Sequence Changes in a Designed Minibinder Against an Hpt Domain-Containing Protein

The target was an Hpt domain-containing protein from Methylobacterium.

Target sequence: MSQALVNRETLDELSAVIGPEKLAGIVERFLLGLAGAIEEGDRSPDDYGREAHTLVSMSGMLGCDALSQACRTVEEAATTGLDLTEPLAALRRLRDQTVLALQDLGAVMPRKDQPAITASSGASKVSTAPSGG

Starting binder sequence: SEERREIYRAFRRIFRRMGRPESLERKFRRLLRRYPGLSVREIAAEFFLKLFTNGGDPEAIDKAEIAADIEAEIAAQ

This is the structural model for those sequences.
Amino acid sequence: MSQALVNRETLDELSAVIGPEKLAGIVERFLLGLAGAIEEGDRSPDDYGREAHTLVSMSGMLGCDALSQACRTVEEAATTGLDLTEPLAALRRLRDQTVLALQDLGAVMPRKDQPAITASSGASKVSTAPSGG
Amino acid sequence: SEERREIYRAFRRIFRRMGRPESLERKFRRLLRRYPGLSVREIAAEFFLKLFTNGGDPEAIDKAEIAADIEAEIAAQ
């Protein structure tokens, strides 16, 4: 389920194009934006629709197609004057699930560039150095 | 040039997923042509970052701004 929320092939392709460091920064920026996105409150349908519109593209760019479709549903409902209760509830669930899925990819999937064998460098950077090493 | 074609093809697939392949492809291609000696990966990364921070709106892409960012990055080397 969580893997279907994020297309790993898309993220791998982006990593190959822009580099893993820049991709990680973009994902982090996206996660921060999602945390504050589509908040409950006294907000107009037009406001939700505009925010959802932006999220359609951003989530699609990062391979989050289910989230992108949920955002499109909210946008369409807001534009046509339909009730937003169910579309917003579905979007908020996918938002939360997608945040966890992206965090899991960064935290649970082992980073090939972060092996446990960096102990020598890590151990000596701060604790050893009488400076001159 | 092999790297340029590979990165270009990857970006084209991304543009197609966004539903705006011709507009974005034209802007990206012009940027690559203007700076033939620069790292294609760096150009692609800045282009993607600008597109992402503008909500995926191709009309918000300013090639001069991207070029200025790239030139500033080079000068910092």
């Amino acid at each position: 389920m969580s893997q279907a929320l994020v297309n790993r092939e898309t993220l791998d392709e982006l990593s190959a194009v822009i580099g893993p460091e820049k991709l990680a920064g973009i994902v982090e920026r996206f996660l921060l934006g999602l945390a504050g996105a589509i908040e409950e409150g006294d907000r107009s349908p037009d406001d939700y629709g505009r925010e959802a519109h932006t999220l359609v593209s951003m989530s699609g760019m990062l391979g989050c197609d289910a989230l992108s479709q949920a955002c499109r549903t909210v946008e369409e409902a807001a534009t046509t004057g339909l009730d937003l209760t169910e579309p917003l509830a579905a979007l908020r669930r996918l938002r939360d699930q997608t945040v966890l899925a992206l965090q899991d990819l960064g935290a649970v999937m082992p980073r090939k560039d972060q092996p446990a064998i960096t102990a020598s460098s890590g151990a000596s950077k701060v604790s050893t150095a009488p400076s001159g090493g | 040039s092999e790297e340029r074609r590979e990165i270009y093809r990857a970006f084209r697939r991304i543009f197609r997923r966004m539903g705006r392949p011709e507009s974005l492809e034209r802007k990206f291609r012009r940027l690559l042509r203007r700076y033939p000696g620069l790292s294609v990966r760096e150009i692609a990364a800045e282009f993607f970052l600008k597109l992402f921070t503008n909500g995926g709106d191709p009309e918000a892409i300013d090639k001069a701004e991207i070029a200025a960012d790239i030139e500033a990055e080079i000068a910092a080397q």

All structures and binding effects reported here were computed, the effects from a model's scoring of the interface; nothing was measured.

Trial 1 combined three swaps in the binder: p.Met18Gln, p.Arg41Ala and p.Ala45Leu. Met18, in a loop, lay against the target's Met61. Arg41, on helix 3, hydrogen-bonded to the backbone of the target's Ala16 and Val17 and rested on Ile18, while Ala45, one turn further on, sat against Ile18 and Lys22. Predicted binding after the three swaps was much weaker, and the starting design remained the working design. The variant had no reliable modelled placement, so no new contacts could be assigned. Losing the arginine's hydrogen bonds may have contributed, but the swaps were not separated.

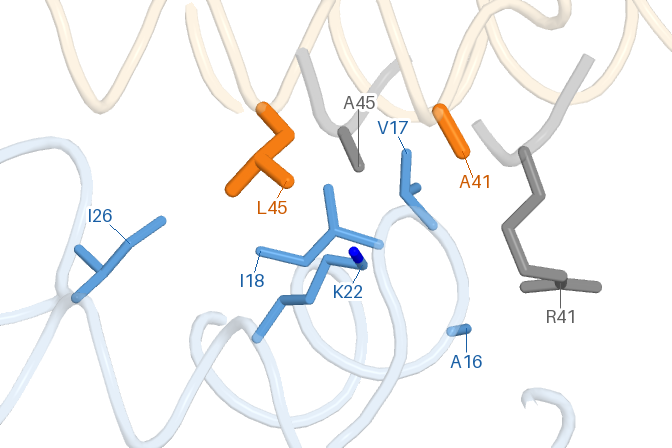
Close-up of p.Arg41Ala and p.Ala45Leu with target residues Ala16, Val17, Ile18, Lys22 and Ile26; the old side chains are gray, the new ones orange and the target's residues blue. Here and below, any dashes link polar atoms that lie close in one sampled model; a bond that most other predictions lack is treated as absent in the text.

Trial 2 combined p.Arg17Phe, p.Glu42Arg and p.Leu51Glu. Arg17, on helix 1, made only slight contact with the target's Thr10, Gly60 and Asp65. On helix 3, Glu42 formed a salt bridge with the target's Lys22, and Leu51 lay against Met61. The triple variant showed greatly reduced predicted binding to the target, so the working design was unchanged. Again the model gave no trustworthy pose. The swaps placed a positive charge near Lys22 and a negative one near greasy Met61, either of which could plausibly hurt, though their shares are unknown.

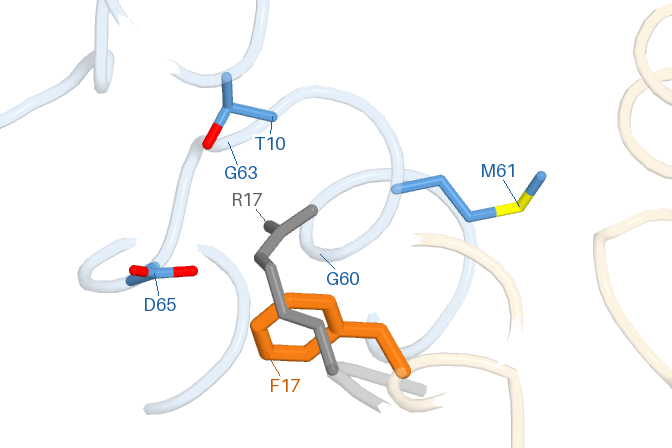
Close-up of p.Arg17Phe, the variant laid onto the earlier design's pose, with target residues Thr10, Gly60, Met61, Gly63 and Asp65.

Trial 3 paired p.Ile14Val with p.Arg20Tyr. Ile14, on helix 1, rested on the target's Leu14, and Arg20, in the following loop, lightly touched Ser57. The predicted interface was plausibly about as stable as before, and the working design was kept. Val14 now lay against the target's Glu13 rather than Leu14, and Tyr20 made slight contact with Met61. Elsewhere, binder Ile7 and Phe48 gained contact with Val17, while Ala10 lost Glu13 and Phe48 lost Ile26. These gains and losses may simply have offset one another.

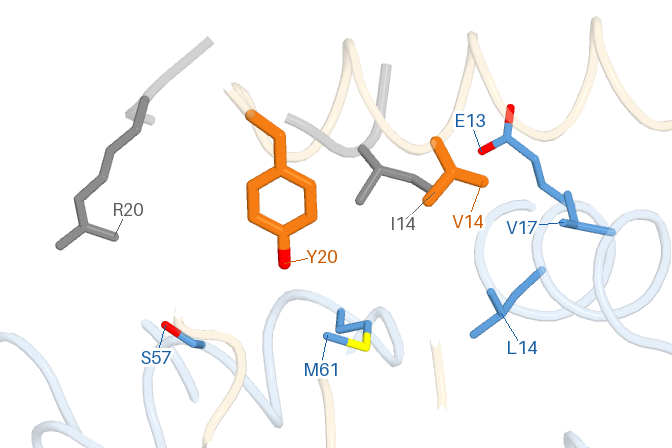
Close-up of p.Ile14Val and p.Arg20Tyr with target residues Glu13, Leu14, Val17, Ser57 and Met61.

Trial 4 made a single swap, p.Phe11Val. Phe11, on helix 1, sat against the target's Val17. The read on this swap was a probable gain in predicted affinity, and the variant became the working design. Val11 kept the contact with Val17. Around it, binder Phe48 also reached Val17 and Leu49 reached Lys22, while Ala10 lost Glu13, Arg41 lost Ile18 and Ala45 lost Lys22. The smaller side chain may have given its neighbors more room, but the contacts alone do not settle why it fared better.

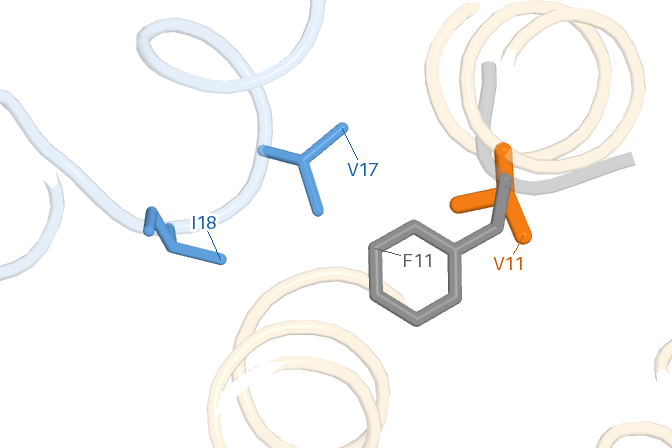
Close-up of p.Phe11Val with target residues Val17 and Ile18.

Trial 5 paired p.Phe48Trp with p.Gly56Ser. Phe48, on helix 3, lay among the target's Leu14, Val17, Ile18 and Met61; Gly56, in a loop, only grazed Ser57 and Met58. Modeling suggested that, upon the double swap, the binder lost a great deal of affinity for the target, and the working design stood. No dependable pose was obtained. Tryptophan may have been too large for this hydrophobic site, though the serine swap cannot be excluded as a cause.

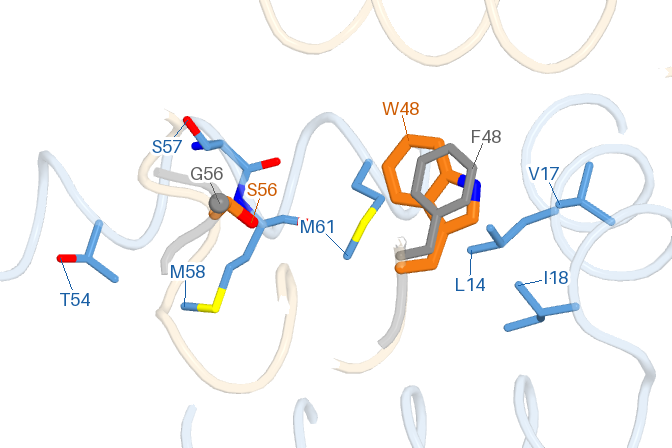
Close-up of p.Phe48Trp and p.Gly56Ser, the variant laid onto the earlier design's pose, with target residues Leu14, Val17, Ile18, Thr54, Ser57, Met58 and Met61.

Trial 6 combined p.Ala45Phe, p.Gly56Leu and p.Glu73Tyr. Ala45, on helix 3, rested on the target's Ile18. Gly56 made slight loop contact with Ser57 and Met58, and Glu73, on helix 4, had no steady target contact. Predicted binding after the three swaps was weaker, and the working design was retained. Phe45 covered both Ile18 and Lys22, Leu56 brushed Thr54, and Tyr73 still had no steady contact. Binder Leu49, however, lost Lys22 and Ile26, perhaps because the bulkier Phe45 crowded its surroundings.

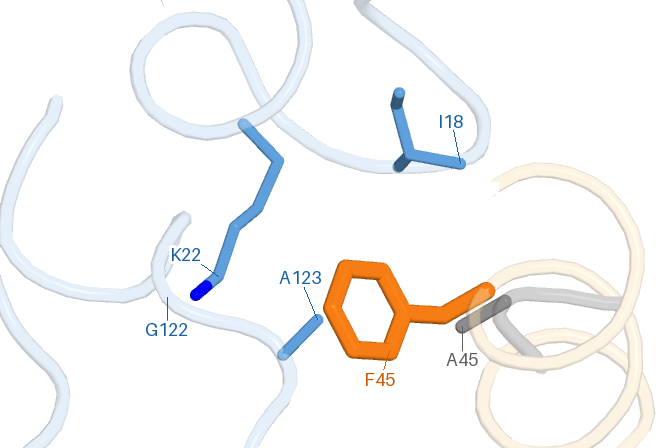
Close-up of p.Ala45Phe, the old binder laid onto the new pose, with target residues Ile18, Lys22, Gly122 and Ala123.

Trial 7 paired p.Leu31Ile with p.Ala45Ser. Leu31, on helix 2, had no steady target contact, whereas Ala45 sat against the target's Ile18. The double variant showed greatly improved predicted binding to the target and became the working design. Ser45 stayed on Ile18 and added a hydrogen bond to Lys22; Ile31 remained without steady contact, and binder Phe52 lost Met61. The small, polar serine is the likelier source of the gain, since it could meet lysine without adding much bulk, but Leu31Ile was not tested apart.

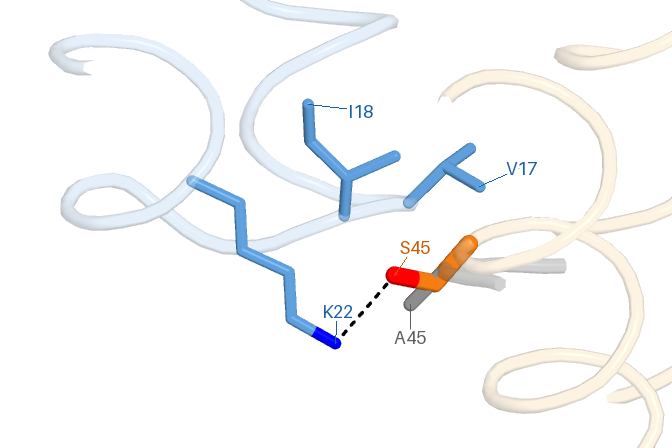
Close-up of p.Ala45Ser with target residues Val17, Ile18 and Lys22.

Trial 8 made one swap, p.Arg41Asp. Arg41, on helix 3, hydrogen-bonded to the backbone of the target's Ala16. The predicted interface after the swap was plausibly less stable, and the working design kept its arginine. Asp41 made only slight contact with Val17, and the hydrogen bond to Ala16 was gone. With no other swap present, the loss can be assigned to this position, most likely because the shorter, oppositely charged side chain could not replace that bond.

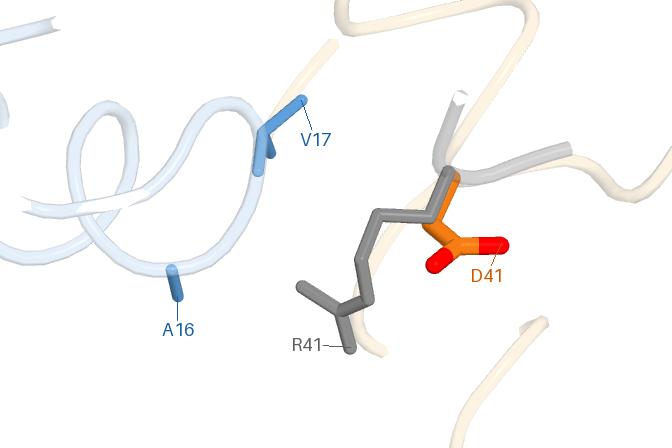
Close-up of p.Arg41Asp with target residues Ala16 and Val17.

Trial 9 paired p.Arg41Val with p.Ser45Asp, both on helix 3. Arg41 held the backbone of the target's Ala16, and Ser45 rested on Ile18 while hydrogen-bonding to Lys22. The read on this pair was a probable large loss in predicted affinity, and the working design did not change. Val41 only grazed Val17. Asp45 formed its own salt bridge with Lys22, but binder Glu46 lost the one it had, Phe48 lost Ile18 and Leu49 lost Ile26. The new charge pair may thus have replaced an existing one rather than added to it.

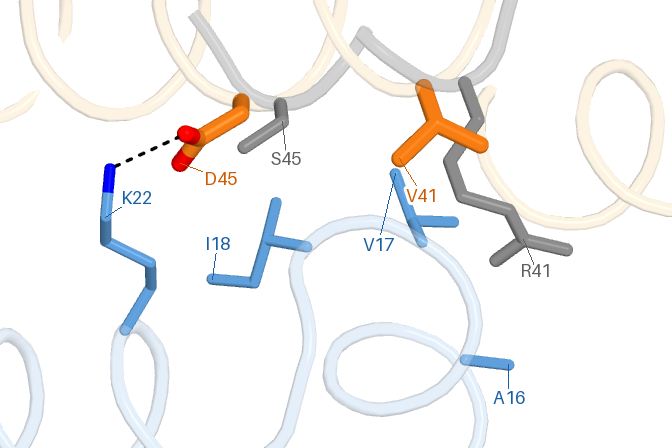
Close-up of p.Ser45Asp and p.Arg41Val with target residues Ala16, Val17, Ile18 and Lys22.

Trial 10 paired p.Arg13Gln with p.Phe52Ile. Arg13, on helix 1, lay against the target's Glu13 and formed a salt bridge with it. Phe52, on helix 3, sat among Ile26, Arg29, Phe30 and Met58. Modeling suggested that, upon the double swap, the binder roughly retained its affinity for the target; the working design was kept. Gln13 touched Glu13 only slightly, whereas Ile52 held all four of phenylalanine's contacts. Binder Phe48 lost Val17 and Ile18, while Arg41 gained a hydrogen bond to the backbone of Val17. Retained hydrophobic contact at position 52 may have helped limit the damage.

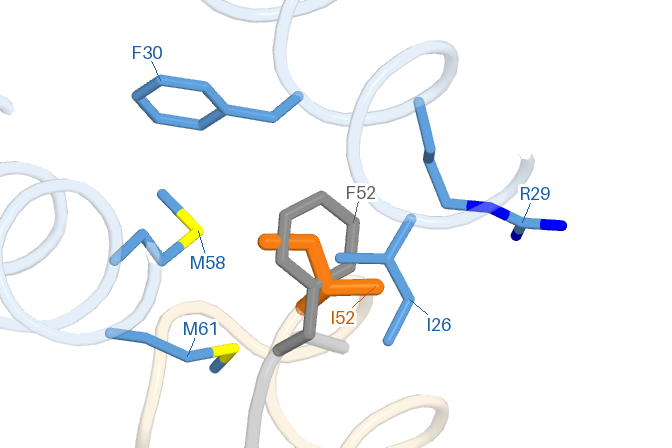
Close-up of p.Phe52Ile with target residues Ile26, Arg29, Phe30, Met58 and Met61.

Trial 11 combined p.Ala10Ser, p.Phe48Leu and p.Thr53Leu. Ala10, on helix 1, lightly touched the target's Glu13 and Val17. On helix 3, Phe48 lay against Leu14, Val17, Ile18 and Met61, and Thr53 just reached Arg29. Predicted binding after the three swaps was stronger, and the variant became the working design. Ser10 hydrogen-bonded to Glu13, Leu48 kept Val17 and Ile18, and Leu53 lay more firmly against Arg29. Binder Phe52 also regained Met61. The added polar and hydrophobic contacts may both have helped, but their shares cannot be told apart.

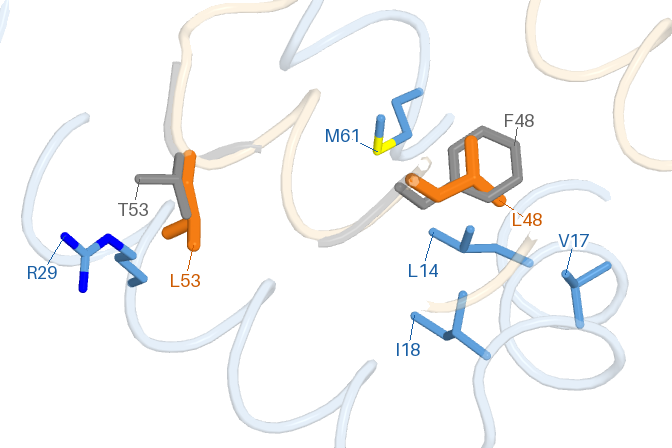
Close-up of p.Phe48Leu and p.Thr53Leu, the old binder laid onto the new pose, with target residues Leu14, Val17, Ile18, Arg29 and Met61.

Trial 12 paired p.Phe52Trp with p.Asp62Ser. Phe52, on helix 3, contacted the target's Ile26, Arg29, Phe30, Met58 and Met61; Asp62, in a loop, had no steady target contact. The double variant showed reduced predicted binding to the target, leaving the working design as it was. Trp52 kept every contact except Arg29, and Ser62 remained without steady contact. Binder Ser45 also lost its hydrogen bond to Lys22. The larger tryptophan may have fitted less well, although the pair was not separated.

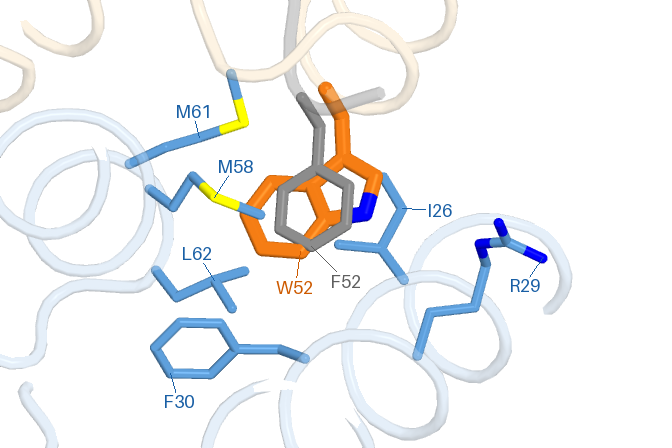
Close-up of p.Phe52Trp with target residues Ile26, Arg29, Phe30, Met58, Met61 and Leu62.

Trial 13 combined p.Arg9Ser, p.Leu48Val and p.Leu53Gln. Arg9, on helix 1, had no steady target contact. On helix 3, Leu48 sat against the target's Val17 and Ile18, and Leu53 against Arg29. The predicted interface after the three swaps was plausibly less stable, and the working design was retained. Val48 exchanged Val17 for Met61, Gln53 made only slight contact with Arg29, and Ser9 still had none that was steady. Binder Val11 gained Val17, but Ile14 lost Met61. Reduced hydrophobic contact from helix 3 is a possible reason.

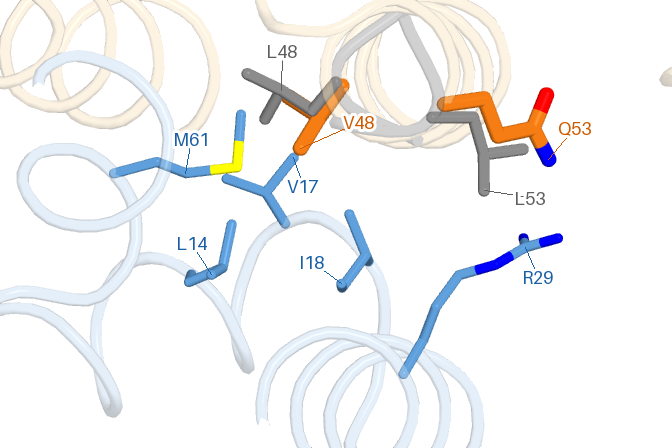
Close-up of p.Leu48Val and p.Leu53Gln with target residues Leu14, Val17, Ile18, Arg29 and Met61.

Trial 14 paired p.Lys50Arg with p.Phe52Trp, both on helix 3. Lys50 had no steady target contact, while Phe52 lay against the target's Ile26, Arg29, Phe30, Met58 and Met61. The read on this pair was a probable loss in predicted affinity, so the working design kept both original residues. Arg50 still made no steady contact. Trp52 gained Leu62 but lost Arg29, which binder Leu53 lost as well. The weaker result with tryptophan matched trial 12 despite a different partner swap, which points toward its size as the likelier problem.

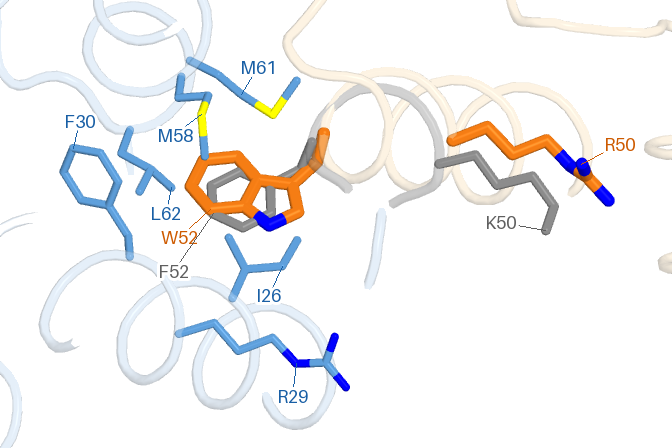
Close-up of p.Phe52Trp and p.Lys50Arg with target residues Ile26, Arg29, Phe30, Met58, Met61 and Leu62.

Trial 15 paired p.Ala44Pro with p.Glu46Gln, both on helix 3. Ala44 lightly touched the target's Val17, and Glu46 formed a salt bridge with Lys22. Modeling suggested that, upon the double swap, the binder lost affinity for the target, and the working design stood. Pro44 touched Val17 as lightly as alanine had, Gln46 made only slight contact with Lys22, and binder Val11 gained Val17. Loss of the charge pairing is one plausible reason; a proline within a helix is another.

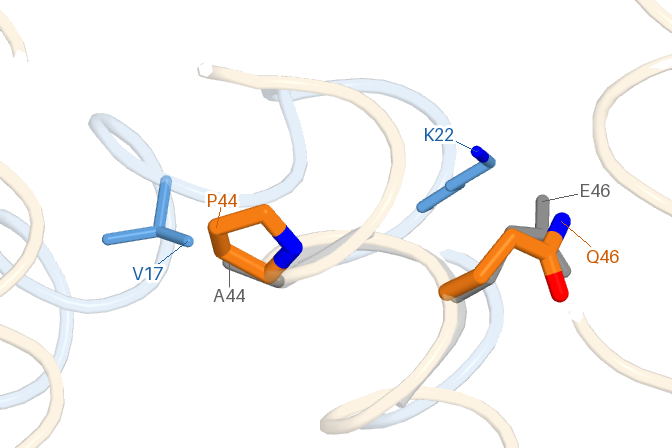
Close-up of p.Glu46Gln and p.Ala44Pro with target residues Val17 and Lys22.

Trial 16 paired p.Arg17Ser with p.Phe52Val. In the working design Arg17, on helix 1, hydrogen-bonded to the target's Thr10, lay against Thr10 and Gly60, and formed a salt bridge with Asp65. Phe52, on helix 3, contacted Ile26, Arg29, Phe30, Met58 and Met61. Predicted binding after the double swap was much weaker, and the working design was unchanged. Ser17 only grazed Thr10, Gly60 and Met61, and Val52 lost Arg29 and Phe30. Lost charge pairing and lost hydrophobic surface may both have mattered.

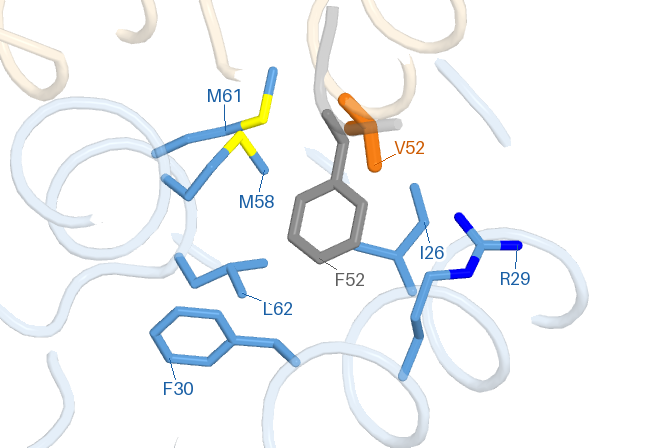
Close-up of p.Phe52Val with target residues Ile26, Arg29, Phe30, Met58, Met61 and Leu62.

Trial 17 paired p.Gly19His with p.Leu49Val. Gly19, in the loop after helix 1, barely met the target's Arg72, and Leu49, on helix 3, sat against Lys22 and Ile26. The double variant showed improved predicted binding to the target and became the working design. His19 hydrogen-bonded to His53, including its backbone, and to Glu75, lay against His53 and Val56, and made a hydrogen bond from its own backbone to Ser57. Val49 contacted Ile18 and Lys22. Binder Met18 lost its backbone hydrogen bond to Ser57, and Phe52 exchanged Arg29 for Leu62. The polar histidine's many new contacts are the likelier source of the gain, though it was not isolated.

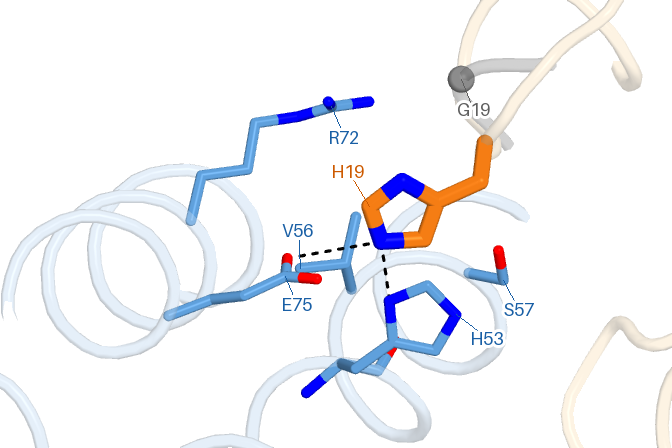
Close-up of p.Gly19His with target residues His53, Val56, Ser57, Arg72 and Glu75.

Trial 18 combined p.Gly37Ala, p.Glu42Ala and p.Lys50Arg. Gly37, in a loop, and Glu42 and Lys50, on helix 3, all lacked steady target contact in the working design. The predicted interface was plausibly about as stable as before, and the working design was kept. None of the new side chains gained steady contact, although binder Glu73 lost a salt bridge with Lys22. Swaps at positions away from the interface would be expected to have little effect.

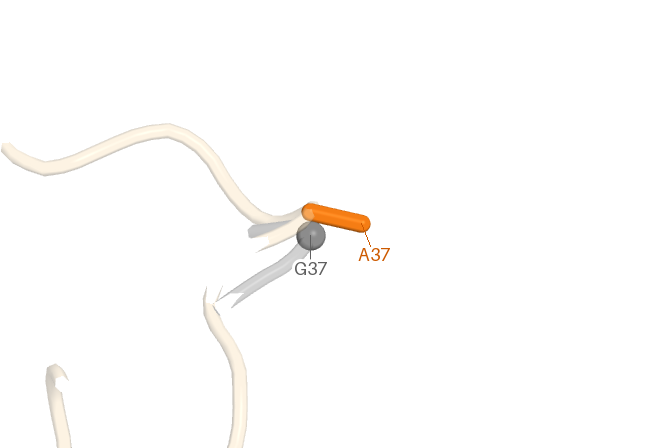
Close-up of p.Gly37Ala, with no target residue close enough to be drawn.

The overall best was the design from trial 17, with predicted binding far stronger than that of the start. It carried p.Ala10Ser, p.Phe11Val, p.Gly19His, p.Leu31Ile, p.Ala45Ser, p.Phe48Leu, p.Leu49Val and p.Thr53Leu.

Final binder sequence: SEERREIYRSVRRIFRRMHRPESLERKFRRILRRYPGLSVREIASEFLVKLFLNGGDPEAIDKAEIAADIEAEIAAQ

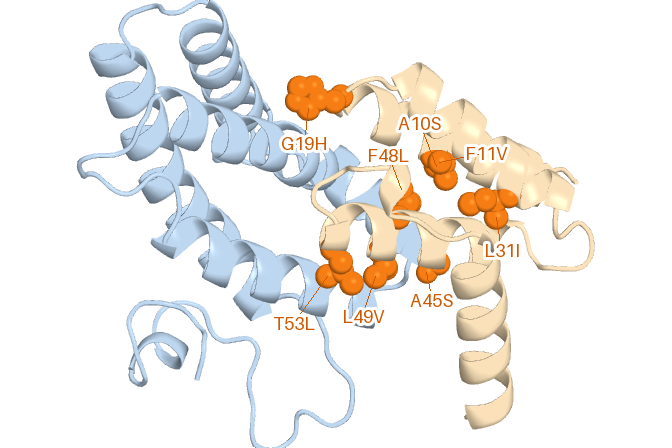
The whole final complex, with the target pale blue, the binder pale orange, and the side chains that differ from the start shown as orange spheres.

For this target, the predictions favored a binder whose helices 1 and 3 carry most of the interface. Helix 3 supplies the hydrophobic surface. Position 52 favored phenylalanine against the target's Ile26, Phe30, Met58 and Met61; isoleucine was tolerated alongside another swap, while tryptophan fared worse in two different pairings. At position 48, leucine belonged to a favorable combination, whereas tryptophan and valine appeared in unfavorable ones. Position 11, on helix 1, favored valine over phenylalanine, a result from a single swap.

Polar partners appeared to matter around that surface. Position 41 favored arginine, which held the target's backbone at Ala16; aspartate alone was worse, and alanine and valine appeared only in much weaker combinations. Near the target's Lys22, the predictions favored a small serine at position 45 and an acid at position 46. Bulky residues or aspartate at 45 accompanied losses, although always with other swaps. Arginine at position 17 suited Thr10 and Asp65, and its two replacements both came in much weaker combinations. Histidine at position 19 probably suited His53 and Glu75, and serine at position 10 may suit Glu13.

The predictions therefore advise against oversized aromatic residues at positions 45, 48 and 52, loss of arginine at 41, and, more tentatively, loss of the charged residues at 17 and 46. Where swaps were tested together, these preferences remain provisional.